# Fitting a helical minibinder to an AraC effector-binding domain

A tryptophan stands out in the binding site of this target, a Pseudomonas protein containing an AraC effector-binding domain. The site also offers other aromatic rings and a pair of glutamates.

Target sequence: MQPTSTYPLSEPRFEQGDELLIAGLGERFSAGKTQGIVDLWQRFVPYIGRVPGQQGHETFGLCHSPDGEGGFEYLAGVRVSRTDELPSGFTHQRLPARRYLVFRHQGPVNSIHETFAAIFQRWLPQSGLQAADAPEFEYYSADFDPVAGTGWVEVWVPLND

Starting binder, with 63 residues and two helices: SDELLRLLFAMQAALADFRMIFRAAQKNGGFSEEAQKEFDEEHEDFSKLLDEFYDEVERRRNQ

A model of the two together, with the target as the first chain:
């Protein structure tokens, strides 16, 4: 397959990820009908720093539970150490220990779309690797601020063990 | 302002679409002509959102 993106990517890293417990606001969406993710994040942001059991200030955009017909669950959340006392309407996902391929966006935020296109349209298709049928996520640094130009975002792709 | 946050979150929604287009292509053994068109459309929409984002950032720096 001929890639459409030539954007330079740093080499991804392999991570043996530990178990993760992510809590936040979740909702079901369909491919091509994901505009509601905007509202989900808007509702979640005020909770950052205030979620019982919260570990750090990194945030997660987690895709999980596909139904084979284009449907999937999306969770805007943070890592937590426990799930008792979660705010009303919160849900959570426990991600088992697993191997991941991790891409970090290195560059100004204004090129982030090129990074994601290069990952999904060029690098992964050419790699011969297949993403596992498991939760996949973006991982945002605590200081991610596109106005200030700080922080980073990572794309975590689950791999079969 | 909420406009920058709205644009940031729209970029996150676009990322979810990229992942789902790729996931479908992977299950189908590659990019069909239809899937490639969807990806190209999403990539162009994402680029427009980034342009809007940086226009808003510049507007705020000039206030």
């Amino acid at each position: 397959m001929q890639p459409t993106s030539t954007y330079p990517l740093s080499e991804p890293r392999f991570e043996q990820g530990d178990e993760l417990l992510i809590a936040g606001l979740g909702e079901r969406f369909s491919a091509g009908k994901t505009q509601g993710i905007v509202d989900l994040w808007q509702r979640f942001v005020p909770y950052i720093g205030r979620v019982p059991g919260q570990q750090g200030h990194e945030t997660f955009g987690l895709c999980h539970s596909p139904d084979g017909e284009g449907g999937f669950e999306y969770l805007a959340g943070v890592r937590v150490s426990r799930t008792d006392e979660l705010p009303s309407g919160f849900t959570h996902q426990r991600l088992p220990a697993r191997r991941y391929l991790v891409f970090r966006h290195q560059g100004p935020v204004n090129s982030i779309h090129e990074t994601f296109a290069a990952i999904f349209q060029r690098w992964l298709p050419q790699s011969g690797l297949q993403a596992a049928d498991a939760p996949e996520f973006e991982y945002y640094s605590a200081d991610f601020d596109p106005v200030a130009g700080t922080g980073w975002v990572e794309v975590w792709v689950p791999l079969n063990d | 302002s909420d406009e920058l946050l709205r644009l940031l979150f729209a970029m996150q929604a676009a990322l979810a679409d990229f992942r789902m287009i790729f996931r479908a292509a992977q299950k189908n053994g590659g990019f069909s002509e239809e899937a490639q068109k969807e990806f190209d459309e999403e990539h162009e929409d994402f680029s427009k959102l980034l342009d809007e984002f940086y226009d808003e950032v510049e507007r705020r720096r000039n206030q």

The binder's first helix lies against that tryptophan, W41, and the glutamates, E136 and E138. Its second helix meets the target helix bearing N110 and H113. Each design below modifies the parent sequence, meaning the best one so far, and all substitutions are in the binder. All structures and binding effects are computed rather than measured, and may be mistaken.

## 1. R23I

R23, in the binder's first helix, forms salt bridges with target D133 and E136. Predicted binding after R23I is worse than that of the parent sequence, which is retained. Isoleucine only grazes E136, and the loss of charge pairing with this acidic patch is the likely cost.

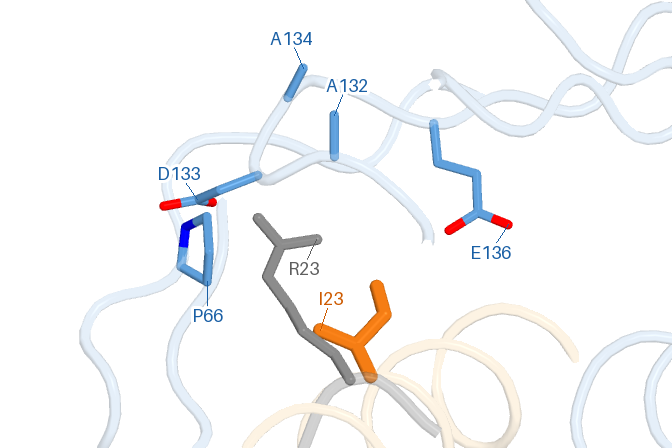
R23I near target D133 and E136, with the old side chain gray, the new one orange and target residues blue. Each close-up shows one of several predicted models, with close polar atoms joined by dashes; some don't hold up in repeat predictions, and the text doesn't count them.

## 2. F31W and F39N

Binder F31 lies in the loop without steady target contact, while F39, in the second helix, rests on target A117. Once both substitutions are made, the modelled interaction is undermined, and neither is kept. W31 only brushes target F120, as N39 does target Q121. Losing nonpolar packing at position 39 is a plausible cause, though the two effects cannot be separated.

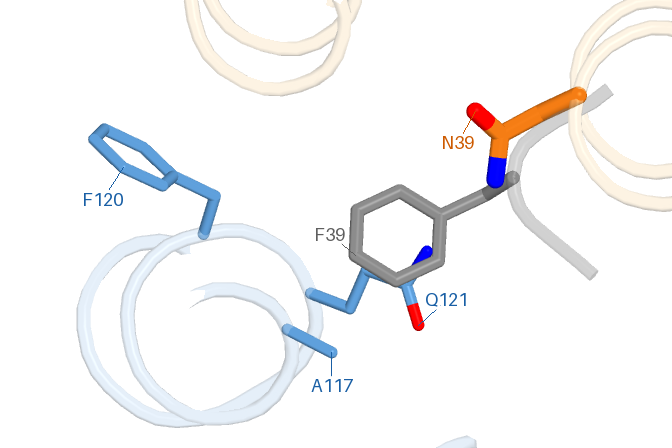
F39N beside target A117, F120 and Q121.

## 3. Q26I and F46R

Binder Q26 lies against target A131 and hydrogen-bonds to its backbone, while binder F46 contacts target H113. Computed affinity following the substitutions turns out far lower, so the parent sequence stands. No reliable bound structure emerges. Isoleucine cannot make the side-chain hydrogen bond, and arginine puts a charge where a ring sat; either might be responsible.

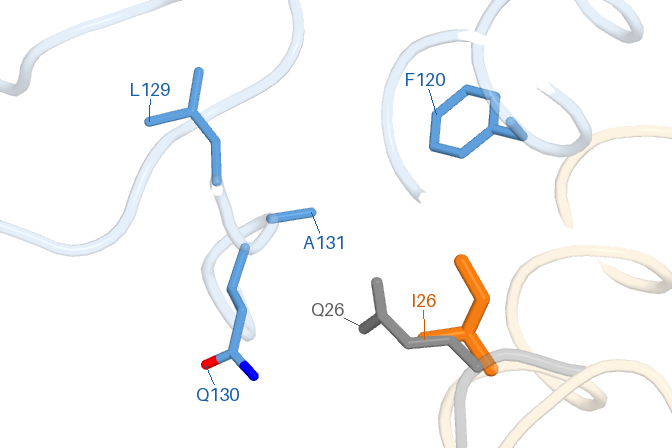
Q26I beside target L129, Q130 and A131.

## 4. A13F and R23Y

Binder A13 nestles against target T34 and I37, with a backbone hydrogen bond to T34, and binder R23 pairs with target D133 and E136. With A13F and R23Y, this is predicted to be a much poorer binder, and it is discarded. Its placement is uncertain, but a ring may crowd the alanine's space, while tyrosine gives up the positive charge.

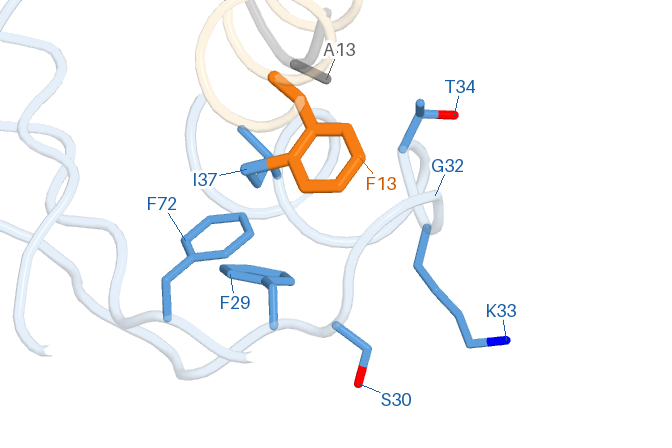
A13F among target T34, I37 and F72.

## 5. A13I and F39A

This design enlarges binder A13, next to target T34 and I37, and trims binder F39, next to target A117. Predicted binding is far worse than that of the parent sequence, which remains in place. Without a dependable model of the complex, crowding by the branched isoleucine and loss of the ring's packing both remain possible causes.

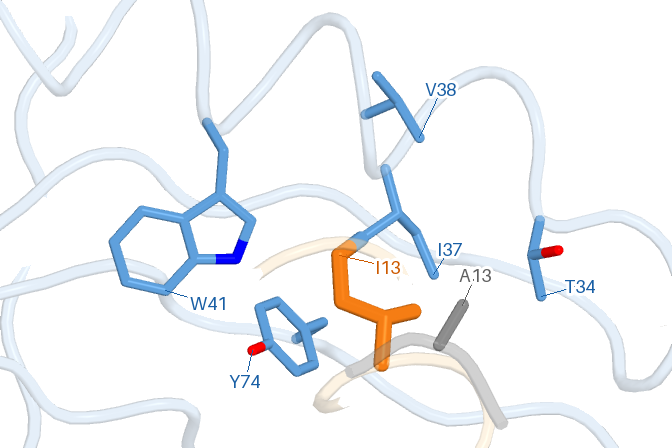
A13I near target T34, I37 and W41.

## 6. F9L and R19A

Binder F9 covers target V38, W41, Q42 and V45. Binder R19 forms salt bridges with target E136 and E138 and a hydrogen bond to the F137 backbone. Once both side chains shrink, the predicted interaction is severely undermined, and the pair is dropped. The binder cannot be placed with confidence. Alanine may leave the arginine's space unfilled, although a contribution from F9L cannot be excluded.

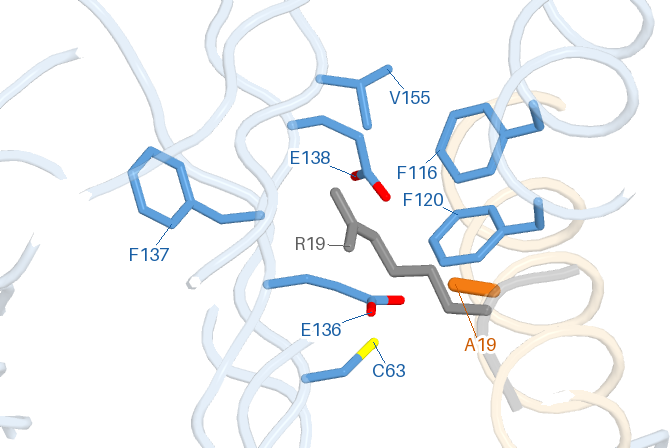
R19A facing target E136, F137 and E138.

## 7. Q12R and Y54D

Binder Q12 touches target W41 and Y140, hydrogen-bonding to the latter, and binder Y54 leans on target N110. Predicted affinity following Q12R and Y54D turns out higher, and this design becomes the parent sequence.

R12 retains contact with both rings without the hydrogen bond, while D54 gains a hydrogen bond to N110. Binder F53 also reaches target V109. Arginine often sits favorably against aromatic faces, and aspartate is a good partner for an amide, so either substitution could supply the gain.

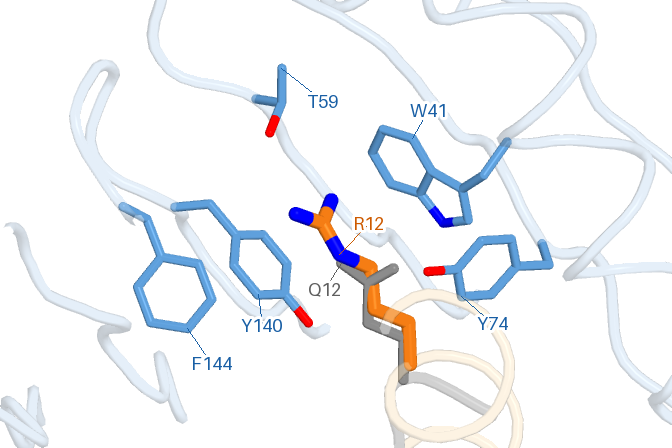
Q12R beside target W41, T59 and Y140.

## 8. A13L

Here binder A13, still against target T34 and I37, changes alone. A13L is expected to give a far poorer binder than the parent sequence, so alanine stays. No trustworthy bound arrangement is found. Leucine suits helices well, which suggests that the problem is lack of room, consistent with the designs carrying phenylalanine or isoleucine here.

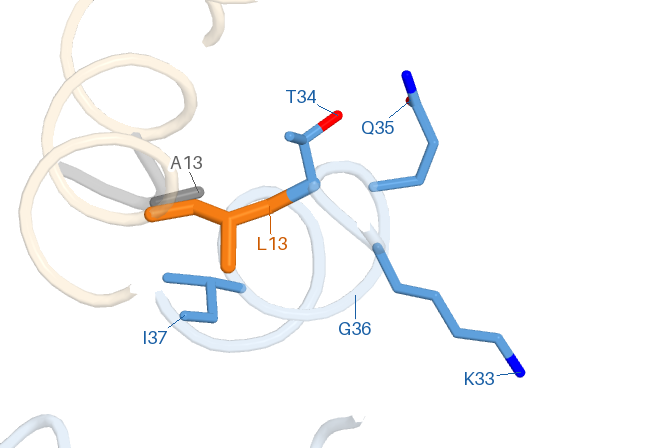
A13L beside target K33, T34 and I37.

## 9. R12M and M20W

Binder R12 lies against target W41 and Y140, and binder M20 against target C63 and F72. Modelled binding after these substitutions is worse, and the parent sequence is kept. M12 touches the same rings, while W20 keeps F72 and exchanges C63 for target P66. Binder R19 also loses its hydrogen bonds to the target backbone. The bulky tryptophan may disturb its neighbor, or the rings may prefer a polar or charged partner at position 12.

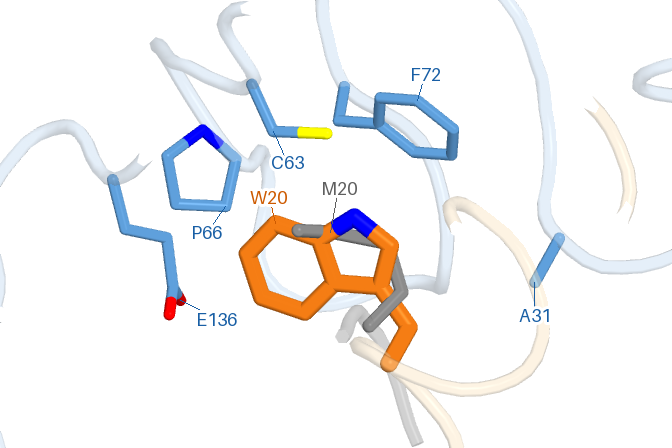
M20W among target C63, P66 and F72.

## 10. D17S and L50F

Binder D17 hydrogen-bonds to target T34 and the G32 backbone, and binder L50 rests on target N110 and H113. Once D17S and L50F are made, the predicted interaction is roughly preserved, and the parent sequence is unchanged. Serine keeps the G32 bond but loses T34, while phenylalanine has the same partners as leucine. Both positions appear to allow some variation in size.

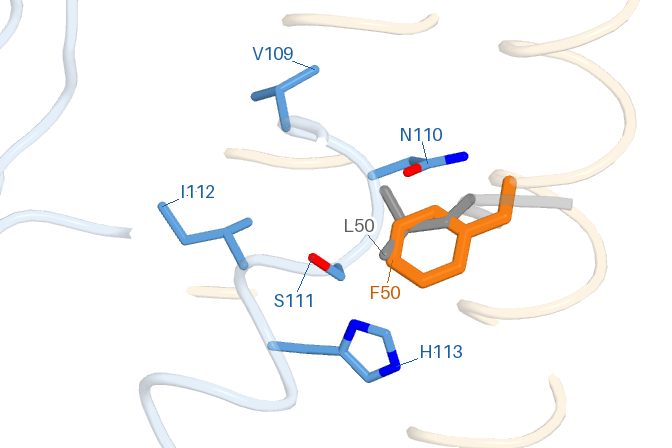
L50F beside target N110, I112 and H113.

## 11. R19N and S47D

Binder R19 pairs with target E136 and E138, whereas binder S47 scarcely reaches target H113. Computed affinity following the substitutions turns out about the same, and neither is adopted. N19 contacts target C63 and hydrogen-bonds to E136, and D47 hydrogen-bonds to H113. Either the new bonds offset the lost salt bridges, or those bridges contribute less than their appearance suggests.

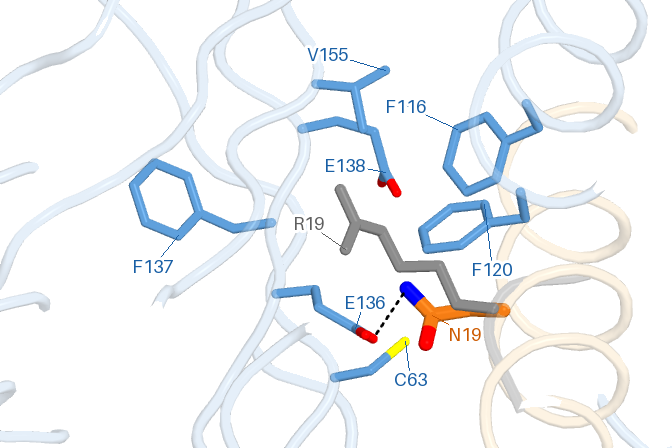
R19N near target C63, E136 and E138.

## 12. R19M and H43Y

Besides its salt bridges, binder R19 bonds to the backbone of target F137 and W156. H43, in the binder's second helix, touches target H113. R19M with H43Y gives a predicted better binder, which becomes the parent sequence.

M19 fits among target C63, F120, E136, F137 and E138, and Y43 spans target H113 and A117. Binder R12 gains a hydrogen bond to target T59. Despite the glutamates, the space around position 19 is partly nonpolar, and methionine may fill it without the cost of stripping water from a charge. The tyrosine's broader contact could also explain the gain.

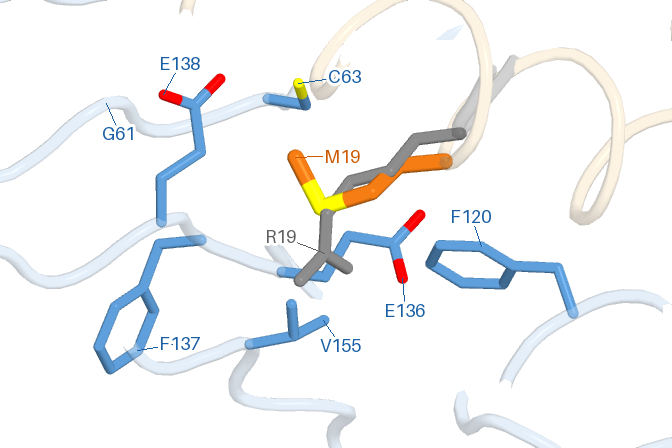
R19M among target C63, F120, E136, F137 and E138.

## 13. F46L

F46, in the binder's second helix, now contacts target I112, H113 and F116. Predicted binding after F46L is better than that of the parent sequence, and the substitution is carried forward.

Leucine keeps H113 and F116 but gives up I112. Meanwhile binder M11 leaves target V109 and gains I112, Y140 and F144. The smaller, still nonpolar side chain probably lets its surroundings settle more closely, an example of how a substitution may act through another residue.

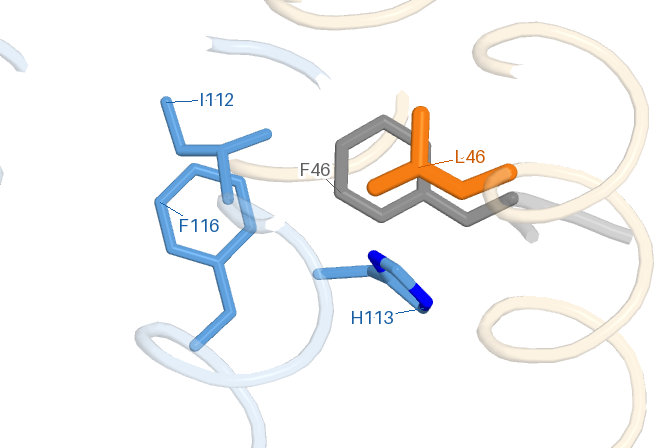
F46L against target I112, H113 and F116.

## 14. A24L and V57I

Binder A24 has no steady target contact, and binder V57 only skims target V147. Once both are enlarged, the modelled interaction is about as strong as before, so the parent sequence stays. L24 reaches target G68 and I57 meets target P146, which binder L8 no longer touches. These loop contacts seem to redistribute packing with little net benefit.

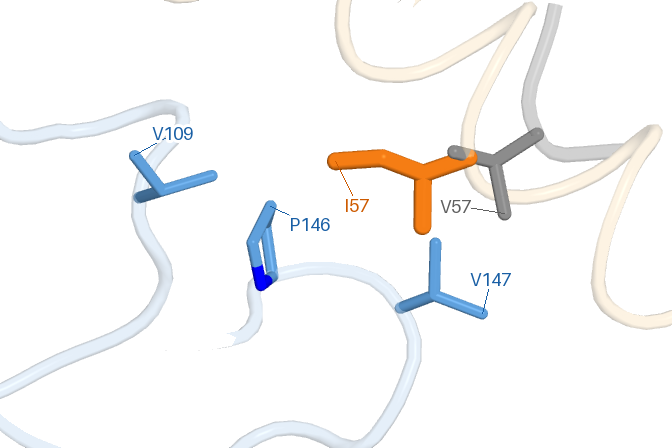
V57I near target P146 and V147.

## 15. R12A and A16K

Binder R12 contacts target W41, Y140 and T59. Binder A16 sits against target F72 and Y74, its backbone hydrogen-bonded to E138. Predicted affinity following the substitutions turns out far lower, and both are rejected. No convincing complex is obtained. Lysine may not fit the alanine's aromatic niche, and truncating R12 probably removes useful contacts.

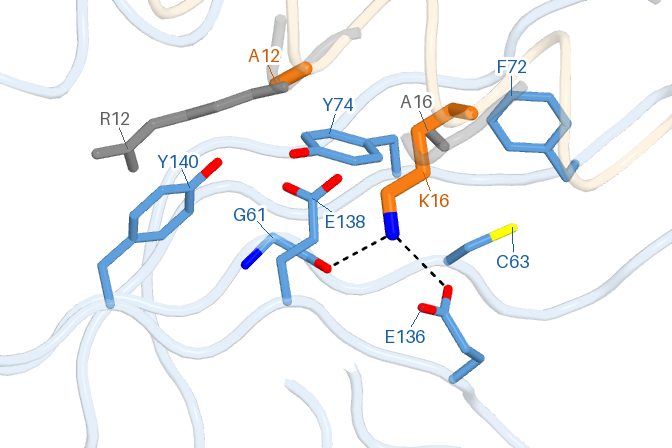
A16K and R12A with target F72, Y74, E138 and Y140.

## 16. R6Y and F9G

Binder R6 lightly touches target V38 and Q42, while binder F9 covers both, along with target W41 and V45. With R6Y and F9G, the binder is predicted to be on par with the parent sequence, which is retained. Glycine makes little contact, but Y6 lies on V38 and hydrogen-bonds to target Q35, and binder L5 picks up V45. These neighbors may compensate for the missing ring.

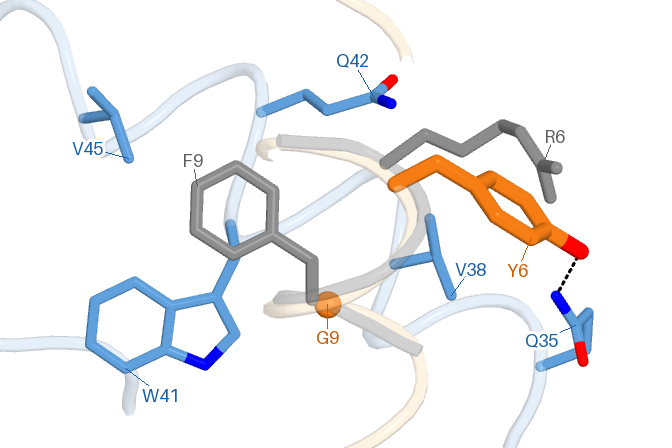
F9G and R6Y near target Q35, V38, W41 and V45.

## 17. F53L

Binder F53 meets target V109, P146 and V147. Computed binding after F53L is comparable to that of the parent sequence, and phenylalanine stays. Leucine keeps only V109, while binder V57 takes up contact with P146, which may cushion the loss.

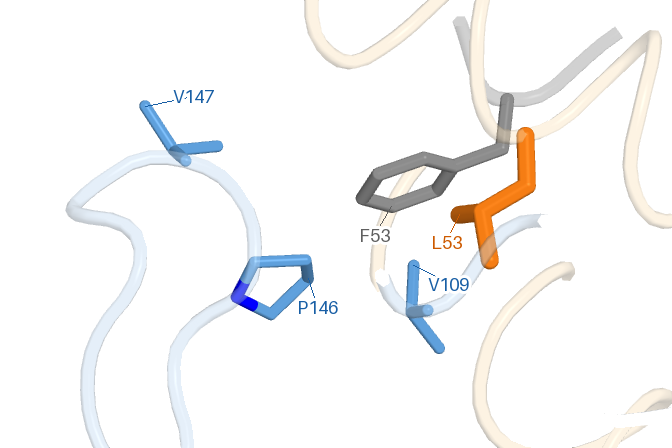
F53L beside target V109, P146 and V147.

## 18. D17E

Binder D17 hydrogen-bonds to target T34 and the G32 backbone. Once D17E is made, the predicted interaction is essentially preserved, and the substitution is not adopted. Glutamate loses T34, touches target A31 and keeps the G32 bond. As with serine, the bond to T34 appears dispensable.

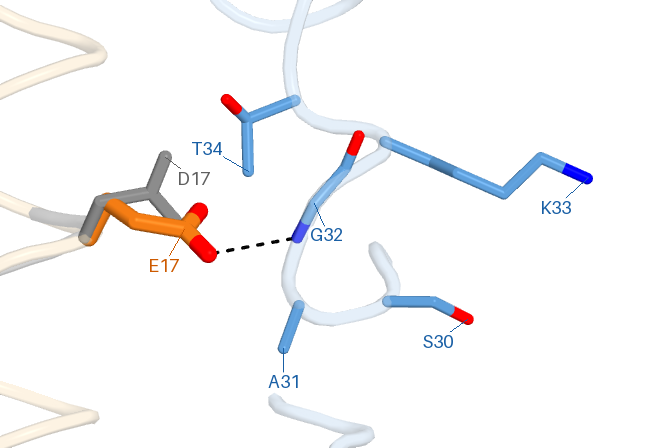
D17E beside target A31, G32 and T34.

## What the target wants from a binder

The best sequence is design 13, which carries Q12R, R19M, H43Y, F46L and Y54D. It is predicted to bind far better than the starting binder, with a confidently modelled interface. Of its substitutions, only F46L is tested alone.

Final sequence: SDELLRLLFAMRAALADFMMIFRAAQKNGGFSEEAQKEFDEEYEDLSKLLDEFDDEVERRRNQ

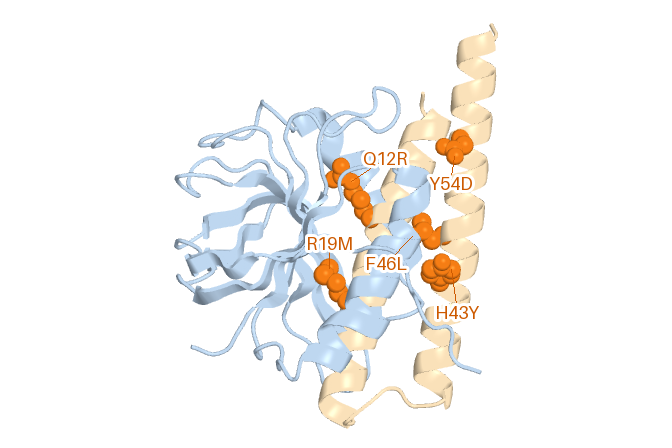
The final complex, with the target pale blue, the binder pale orange and side chains that differ from the start as orange spheres.

Along the binder's first helix, the predictions favor arginine at 12 against target W41 and Y140, methionine at 19 near target F120 and F137, methionine at 20 against target C63 and F72, and arginine at 23 paired with target E136. They favor alanine at 13 and, less certainly, at 16. Binder F9 covers target W41, while binder L15, F18 and F22 gather around target F120. Position 17 accepts several polar side chains, all bonding to the target's G32 backbone.

Along the second helix, the favored combination is phenylalanine at 39, tyrosine at 43 and leucine at 46 against the target surface around H113 and A117, with nonpolar residues at 50 and 53 and aspartate at 54 bonding to target N110.

The predictions argue most directly against bulk at binder position 13 and against exchanging the charge at 23 for a nonpolar group. Paired substitutions also caution against long charged residues at 16 or 46, tryptophan at 20, and alanine at 12, 19 or 39. Overall, they favor side chains matched to the available space over simply adding bulk or contacts.